Interviewer: The target is 1,4-alpha-glucan branching enzyme from Pseudomonadota, possibly just one domain of it: MAETTTDHQTVREWAERHQGKPAAVRSTHKGGDVGIVRIMFPDAPNSEHDALVEISWDEFFDEFEKKQLALLYEPDSMFSKMVSRENAGGRGH

The starting binder is a nanobody, numbered sequentially along its chain: QVQLQESGGGLVQPGGSLRLSCAASGRIDSRDAIGWFRQAPGKGREFVASIISIGGITDYTDSVKGRFTISRDNAKNTMYLQMNNLKPEDTATYYCARDGGNYSALEEEEYDHWGQGTQVTVSS

Co-folded model of the target and the binder:
């Protein structure tokens, strides 16, 4: 069952439970800009971690708030996608 | 392997409407994002809208909110972009694309399959 969240602790706990790490897209992570943020799973088969660079959770959540993102995720799998925060609130936030 | 085919572009006056279609061959997973992007001459390709079936998620860029509606007909394996109240600034080639990845529905780089594009021109 997929859920959406903007809560930083929920995002961090879900990621860490699945061995996920906060990351940025390497080509966008330069010049003091954090860039496009991701949750990466470096131990998963076929992960694309060559294109990603690990960052801190502080950097991740600063960008998460700046871009008004939310996480669409399945609690019991490694599925996630970044979506706009408007979707996490649906009609009521 | 999936292939995408856009249709429904054309010439329309400001304030008019068009509905774009994106027909898919092959399976689109409920976790995939299907998106529309557009590119005006001399500019980079920009995100317009996306839909993810799981969770009922739709996203739109700010300039089209309230005017464009993305939807999907799973029985026809087709995605639609209803574009109302069109403006000259909406003139572009519109591409549909699929993101089968596990990262973001908002970023062009995540989309791994693309259609050939359909032209939308808004001119008086």
């Amino acid at each position: 069952m997929a859920e959406t969240t903007t809560d930083h602790q929920t995002v961090r706990e879900w990621a860490e439970r699945h061995q996920g790490k906060p990351a940025a897209v390497r080509s966008t992570h330069k010049g003091g800009d954090v860039g496009i943020v991701r949750i990466m799973f470096p131990d998963a088969p076929n992960s694309e971690h060559d294109a990603l660079v690990e960052i801190s959770w502080d950097e991740f959540f600063d960008e998460f708030e700046k871009k008004q993102l939310a996480l669409l995720y399945e609690p019991d799998s490694m599925f996630s996608k970044m979506v706009s925060r408007e979707n996490a609130g649906g009609r009521g936030h | 392997q999936v292939q995408l085919q856009e249709s429904g572009g054309g010439l329309v006056q400001p304030g008019g409407s068009l509905r774009l279609s994106c027909a898919a061959s092959g399976r689109i997973d409920s976790r995939d994002a299907i998106g529309w992007f557009r590119q005006a001459p001399g500019k980079g390709r920009e995100f317009v809208a996306s839909i993810i079936s799981i969770g009922g998620i739709t996203d739109y860029t700010d300039s089209v909110k309230g005017r464009f509606t993305i939807s999907r007909d799973n029985a026809k394996n087709t995605m639609y972009l209803q574009m109302n109240n069109l403006k000259p600034e909406d003139t572009a080639t519109y591409y549909c694309a699929r993101d089968g990845g596990n990262y973001s529905a908002l970023e062009e780089e995540e989309y791994d399959h693309w259609g050939q594009g359909t032209q939308v021109t808004v001119s008086s």

Designer: Every structure and every effect on binding here is a computed prediction, not a measurement.

Interviewer: What happens with I57Y and D59T, both in the binder's CDR2?

Designer: The pair is predicted to diminish binding. In the starting design, Ile57 rests against the target's Thr4, Leu72 and Val83, while Asp59 hydrogen-bonds to its Ser84 and Asn87. The variant has no reliable docking position. Tyrosine may be too bulky, or threonine may fail to replace those bonds, but the two effects can't be separated.

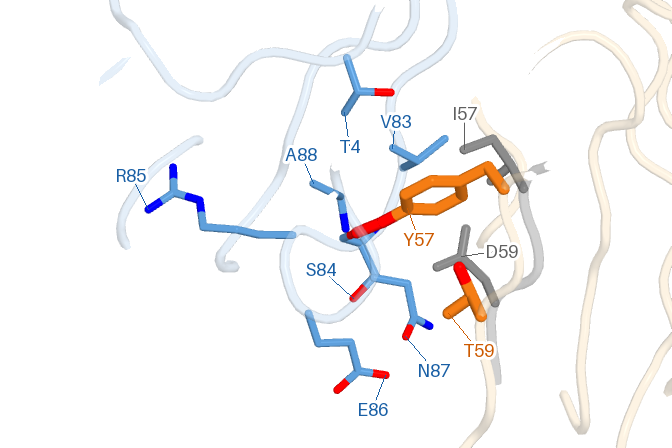
I57Y and D59T near the target's Thr4, Val83, Ser84 and Asn87, with old side chains in gray, new ones in orange and target residues in blue. Each close-up shows one of several predicted models, with close polar atoms joined by dashes; the discussion ignores those that don't recur across predictions.

Interviewer: And D59L on its own?

Designer: Predicted affinity increases, making this the best design so far. Leucine gives up aspartate's hydrogen bonds and leans on the target's Val83 instead. The binder's Ile57 loses touch with Val83 and its Thr58 loses a bond to Asn87, while its Glu107 gains a salt bridge to the target's Arg38. Covering a nonpolar valine may be worth more than polar bonds that compete with water.

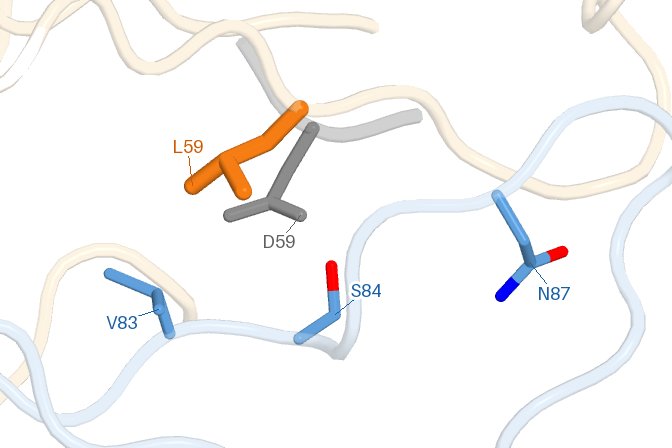
D59L with the target's Val83, Ser84 and Asn87.

Interviewer: Keeping Leu59, what about N102Y with Y103F in CDR3?

Designer: That scores below the best design so far. Tyr102 still meets the target's Phe79, but lacks asparagine's hydrogen bonds to the Met78 and Ser80 backbone. Phe103 keeps the target's Arg38 and a backbone bond to Met82, but loses Ile39 and Leu52. The binder's Glu107 salt bridge also goes. Losing polar anchors could explain it, though neither replacement is isolated.

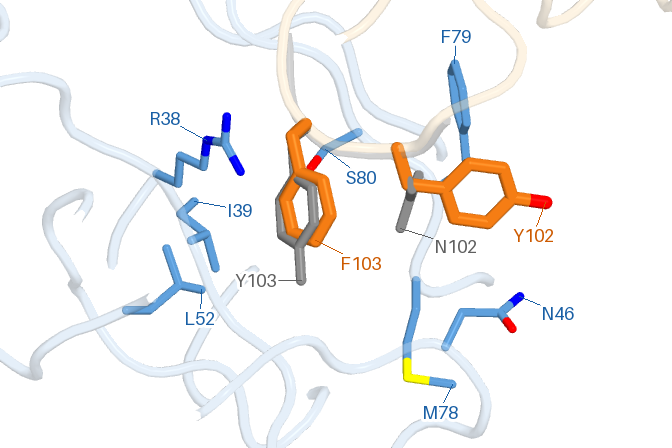
N102Y and Y103F among the target's Arg38, Ile39, Leu52, Met78, Phe79 and Ser80.

Interviewer: How does R31L in CDR1 fare alongside E107H in CDR3?

Designer: Predicted affinity decreases sharply, and the binder finds no dependable placement. Arg31 normally pairs with the target's Glu74 and lies against Phe79, while Glu107 pairs with its Arg38 and touches Ile36. The replacements remove a complementary charge at each site, and either or both could be responsible.

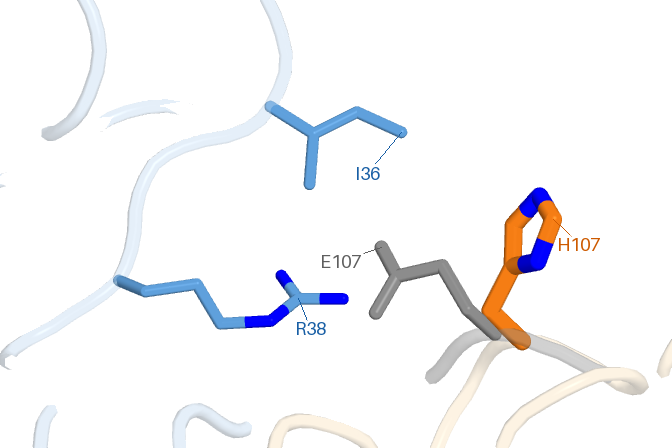
E107H, overlaid on the earlier design's pose, with the target's Ile36 and Arg38.

Interviewer: What does D32Y do in CDR1?

Designer: It is predicted to diminish binding. Asp32 only grazes the target's Lys81, and tyrosine makes no lasting contact. The binder's Arg31, Ile52 and Tyr103 gain contacts around Ser80 and Lys81, but its Asp99 loses a backbone bond to Lys81, and its Asn102 lets go of Met78 and Phe79. The large ring may disturb neighboring loops without contributing anything itself.

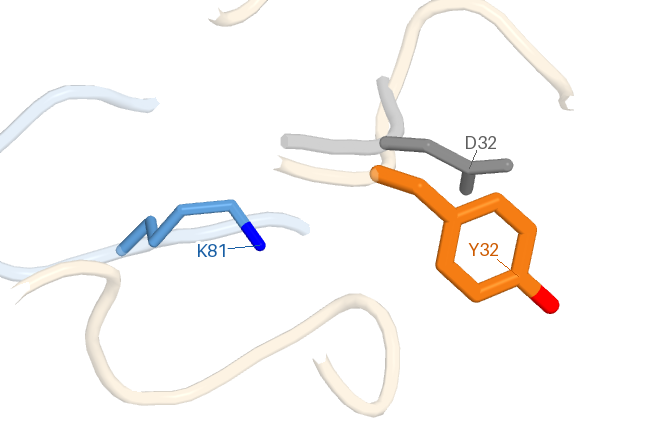
D32Y beside the target's Lys81.

Interviewer: Next door, what about R31N?

Designer: This variant scores far below the best design so far, with no trustworthy binding arrangement. Asparagine is polar, but it is short and neutral, so it can't form arginine's salt bridge to the target's Glu74 and offers less surface to Phe79. Together with the Leu31 variant, this suggests that the position needs reach and positive charge.

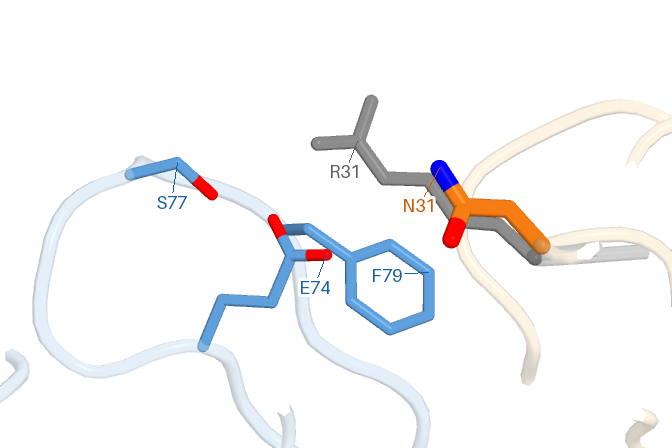
R31N, overlaid on the earlier design's pose, with the target's Glu74, Ser77 and Phe79.

Interviewer: Back in CDR3, how do D99E and N102M do together?

Designer: Predicted affinity decreases. Glu99 preserves aspartate's salt bridge to the target's Lys81 but loses the backbone hydrogen bond, and the binder's Arg31 picks one up to that lysine. Met102 touches the target's Phe79 without bonding to Met78 or Ser80, and the binder's Glu107 salt bridge disappears. Retaining charge and nonpolar contact apparently isn't enough, though the cost can't be assigned to one replacement.

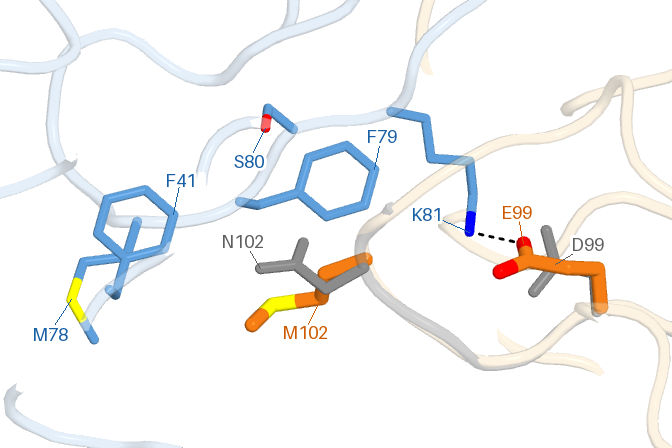
D99E and N102M near the target's Met78, Phe79, Ser80 and Lys81.

Interviewer: What about G55L in CDR2 with Y103W in CDR3?

Designer: They are predicted to diminish binding greatly, leaving the docking uncertain. Gly55 just brushes the target's Ala2 and Leu72, while Tyr103 sits against its Arg38, Ile39 and Leu52. Both replacements add bulk. Leucine may restrict a turn that relies on glycine, or tryptophan may crowd its site.

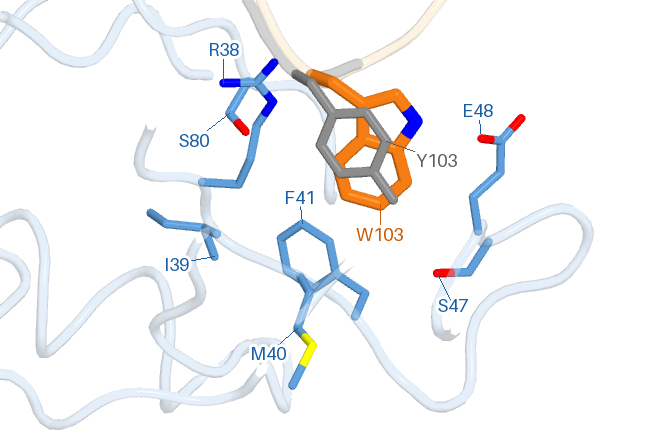
Y103W near the target's Arg38, Ile39, Phe41, Glu48 and Ser80.

Interviewer: And I57H alone?

Designer: There is a large decrease in predicted affinity, and no convincing complex emerges. Ile57 makes a nonpolar contact with the target's Leu72, for which histidine's flat, polar ring is probably a poor substitute. The earlier Tyr57 variant is consistent with rings fitting badly here, although it carries a second replacement.

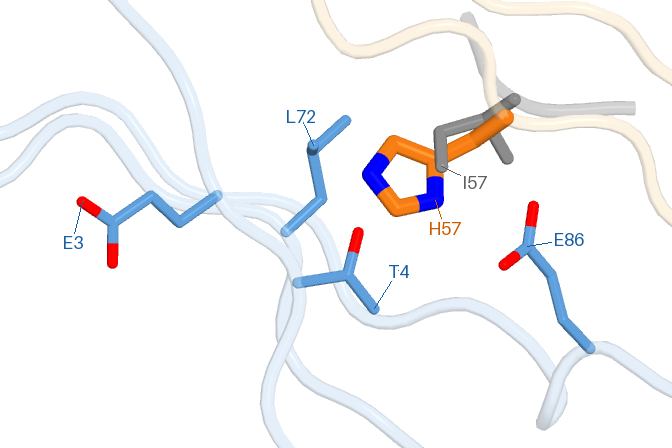
I57H, overlaid on the earlier design's pose, with the target's Glu3, Thr4, Leu72 and Glu86.

Interviewer: Returning to the binder's position 59, what does L59A give?

Designer: It scores far below the leucine version, and the binder's placement becomes unreliable. Alanine is nonpolar too, but its methyl group is probably too short to cover the target's Val83. Nor can it make the hydrogen bonds of the original aspartate.

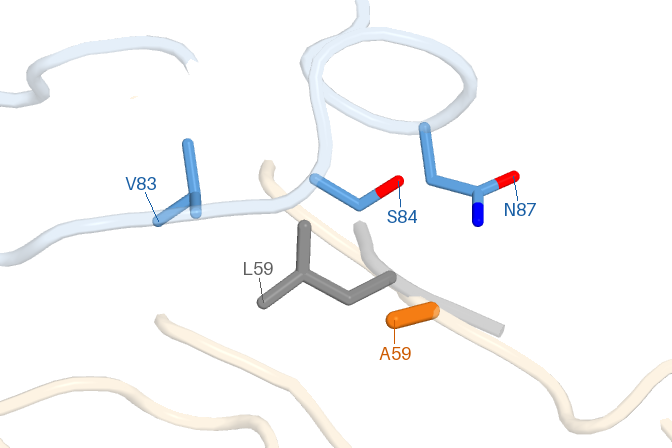
L59A with the target's Val83, Ser84 and Asn87.

Interviewer: And L59Y?

Designer: Predicted affinity decreases steeply here as well, again without a settled pose. Tyrosine has ample surface, but its long, rigid ring may not fit where leucine meets the target's Val83. Shape seems to matter as much as nonpolar area.

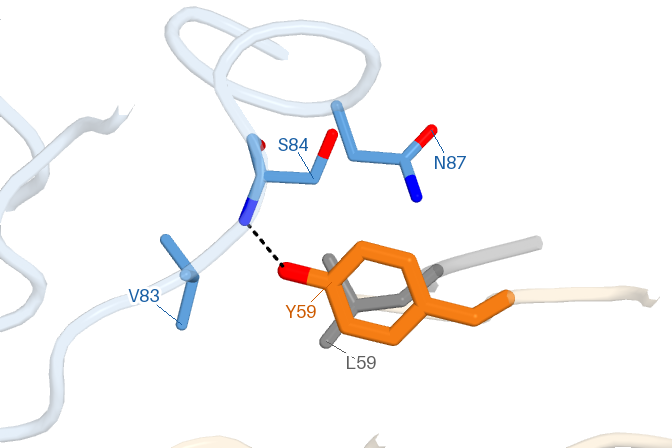
L59Y beside the target's Val83, Ser84 and Asn87.

Interviewer: How about L59H?

Designer: Histidine is predicted to diminish binding, though less severely. It keeps the target's Val83, adds contact with Ser84 and hydrogen-bonds to that serine's backbone. Elsewhere, the binder's Ile54 loses the target's Glu74 and Phe79, and its Asn102 loses the bond to Met78. The local gain may come with a shift that loosens the rest of the interface, so Leu59 stays.

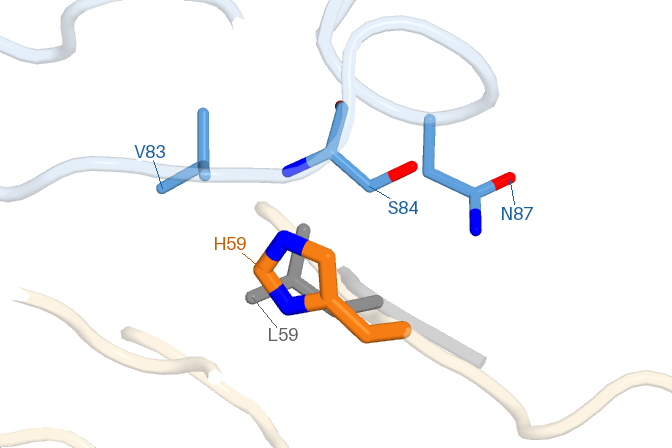
L59H near the target's Val83, Ser84 and Asn87.

Interviewer: What happens with S104G in CDR3?

Designer: Predicted affinity decreases. Serine and glycine both only skim the target's Arg38, Lys81 and Met82, so the direct contacts don't explain it. The binder's Glu107 does lose its salt bridge to Arg38, perhaps because glycine makes the loop more flexible.

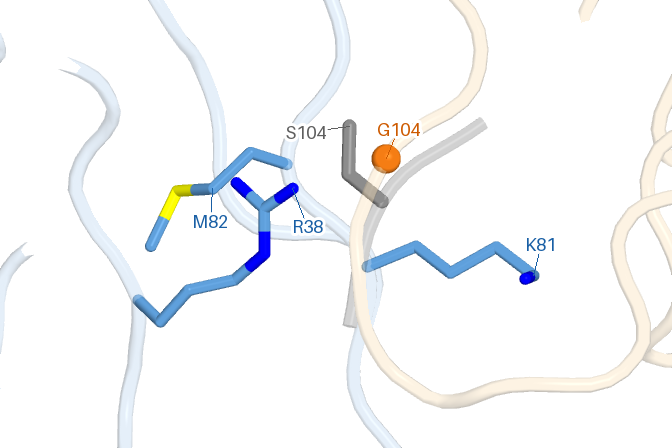
S104G with the target's Arg38, Lys81 and Met82.

Interviewer: Suppose S104G is combined with D99N?

Designer: The combination also scores below the best design so far. Asn99 makes a hydrogen bond to the target's Lys81 in place of aspartate's salt bridge and backbone bond, and Gly104 drifts from that lysine. The binder's Tyr103, Leu106 and Glu107 lose links to the target's Leu52, Val83 and Arg38, respectively. Since S104G is unfavorable alone, this says little about asparagine.

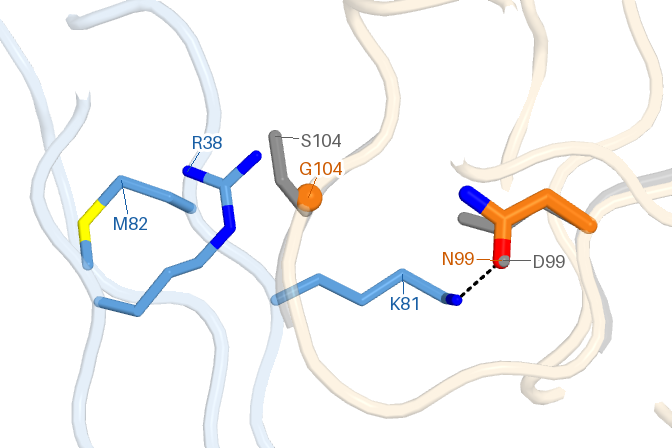
D99N and S104G near the target's Arg38, Lys81 and Met82.

Interviewer: And S104P?

Designer: Proline is predicted to diminish binding severely, and no clear docking survives. Ser104 has little contact to lose, but its neighbors Tyr103 and Ala105 both make backbone bonds with the target's Met82. Proline restricts backbone angles and may distort that stretch. With glycine also unfavorable, serine's role looks structural.

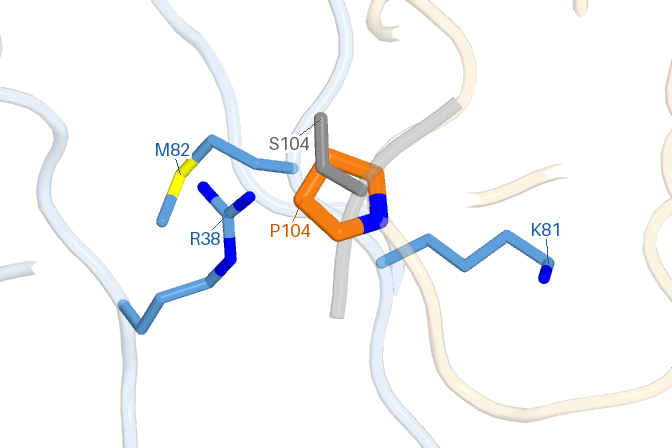
S104P, overlaid on the earlier design's pose, with the target's Arg38, Lys81 and Met82.

Interviewer: What does D99S do?

Designer: Predicted affinity increases greatly, and this becomes the best design so far. Serine trades the salt bridge with the target's Lys81 for a hydrogen bond and keeps the backbone bond. The binder's Asn102 gains contact with the target's Ser80. Its Tyr103 gives up Leu52 and the Met82 backbone bond, bonding instead to Glu48 and Lys81, and its Glu107 salt bridge is lost. A small, neutral side chain may let CDR3 settle more comfortably around the lysine.

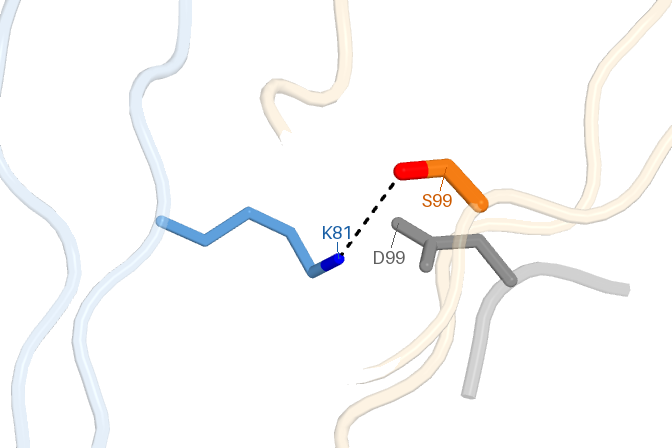
D99S beside the target's Lys81.

Interviewer: With Leu59 and Ser99 in place, what about I54G in CDR2?

Designer: It scores far below that design, with no credible bound position. Ile54 touches the target's Ala2, Glu74 and Phe79, the latter two being Arg31's partners as well. Glycine removes the whole side chain, probably leaving a gap and loosening the loop.

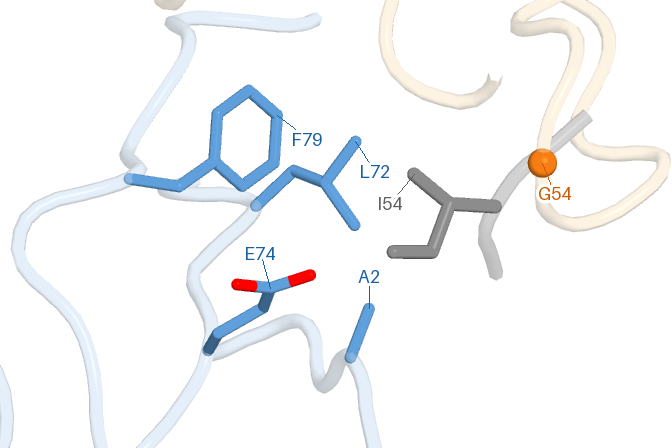
I54G, overlaid on the earlier design's pose, with the target's Ala2, Leu72, Glu74 and Phe79.

Interviewer: And Y103R with E109A, both in CDR3?

Designer: The pair is predicted to boost binding and is kept. Arg103 turns tyrosine's hydrogen bond with the target's Glu48 into a salt bridge and retains the backbone bond to Lys81. It still lies against the target's Arg38, despite their like charges. Ala109 only grazes the target's Ile36, where glutamate made fuller contact, and the binder's framework Lys65 regains a salt bridge to the target's Glu86. The Glu48 pairing is a plausible source of the gain, but neither replacement is tested alone.

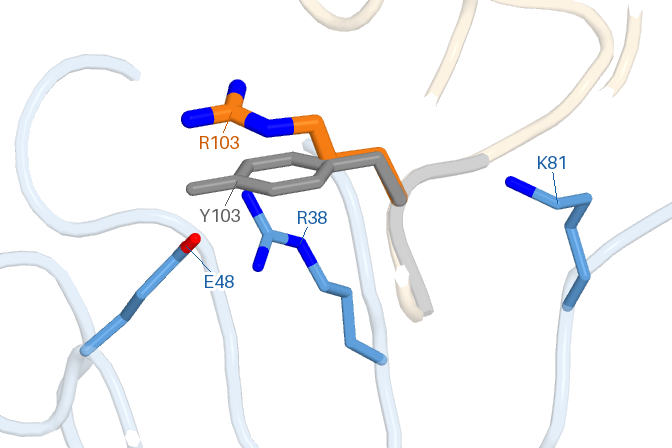
Y103R with the target's Arg38, Glu48 and Lys81.

Interviewer: Which design comes out best overall?

Designer: That last variant, carrying D59L, D99S, Y103R and E109A. It scores far above the start and has a confidently predicted interface. Its sequence is: QVQLQESGGGLVQPGGSLRLSCAASGRIDSRDAIGWFRQAPGKGREFVASIISIGGITLYTDSVKGRFTISRDNAKNTMYLQMNNLKPEDTATYYCARSGGNRSALEEAEYDHWGQGTQVTVSS

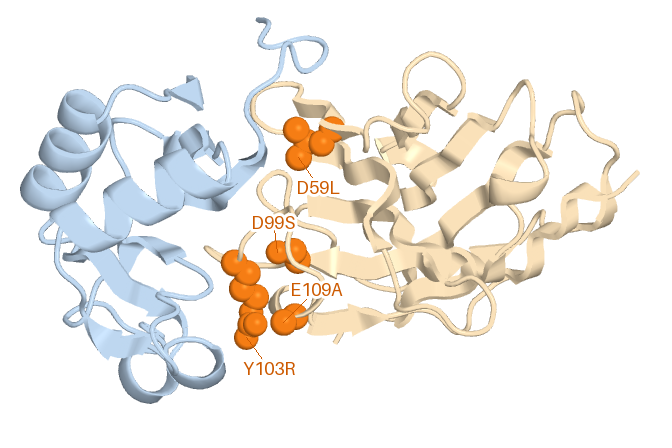
The final complex, with the target in pale blue, the binder in pale orange and side chains that differ from the start as orange spheres.

Interviewer: So what does this target want from a binder?

Designer: The predictions favor a CDR3 that hydrogen-bonds along the target's Met78 to Met82, with Lys81 at the center. That means a small, polar serine at binder position 99, asparagine at 102 to bond with the target's backbone, and serine at 104, probably for loop shape.

They also favor branched, nonpolar side chains: the binder's Ile54 on the target's Phe79, Ile52 and Ile57 on Leu72, and Leu59 and Leu106 on Val83. Complementary charges surround these, most clearly the binder's Arg31 with the target's Glu74. The final model also pairs the binder's Arg103, Lys65, Glu107 and Glu110 with the target's Glu48, Glu86, Lys67 and Arg38, respectively, though their individual worth is untested.

The predictions argue against a short, neutral residue at binder position 31, rings at 32, 57 or 59, stripping back the side chain at 54 or 59, and glycine or proline at 104. They also caution against assuming that every target charge needs its opposite, since at Lys81 a neutral serine scores far above the aspartate that forms a salt bridge.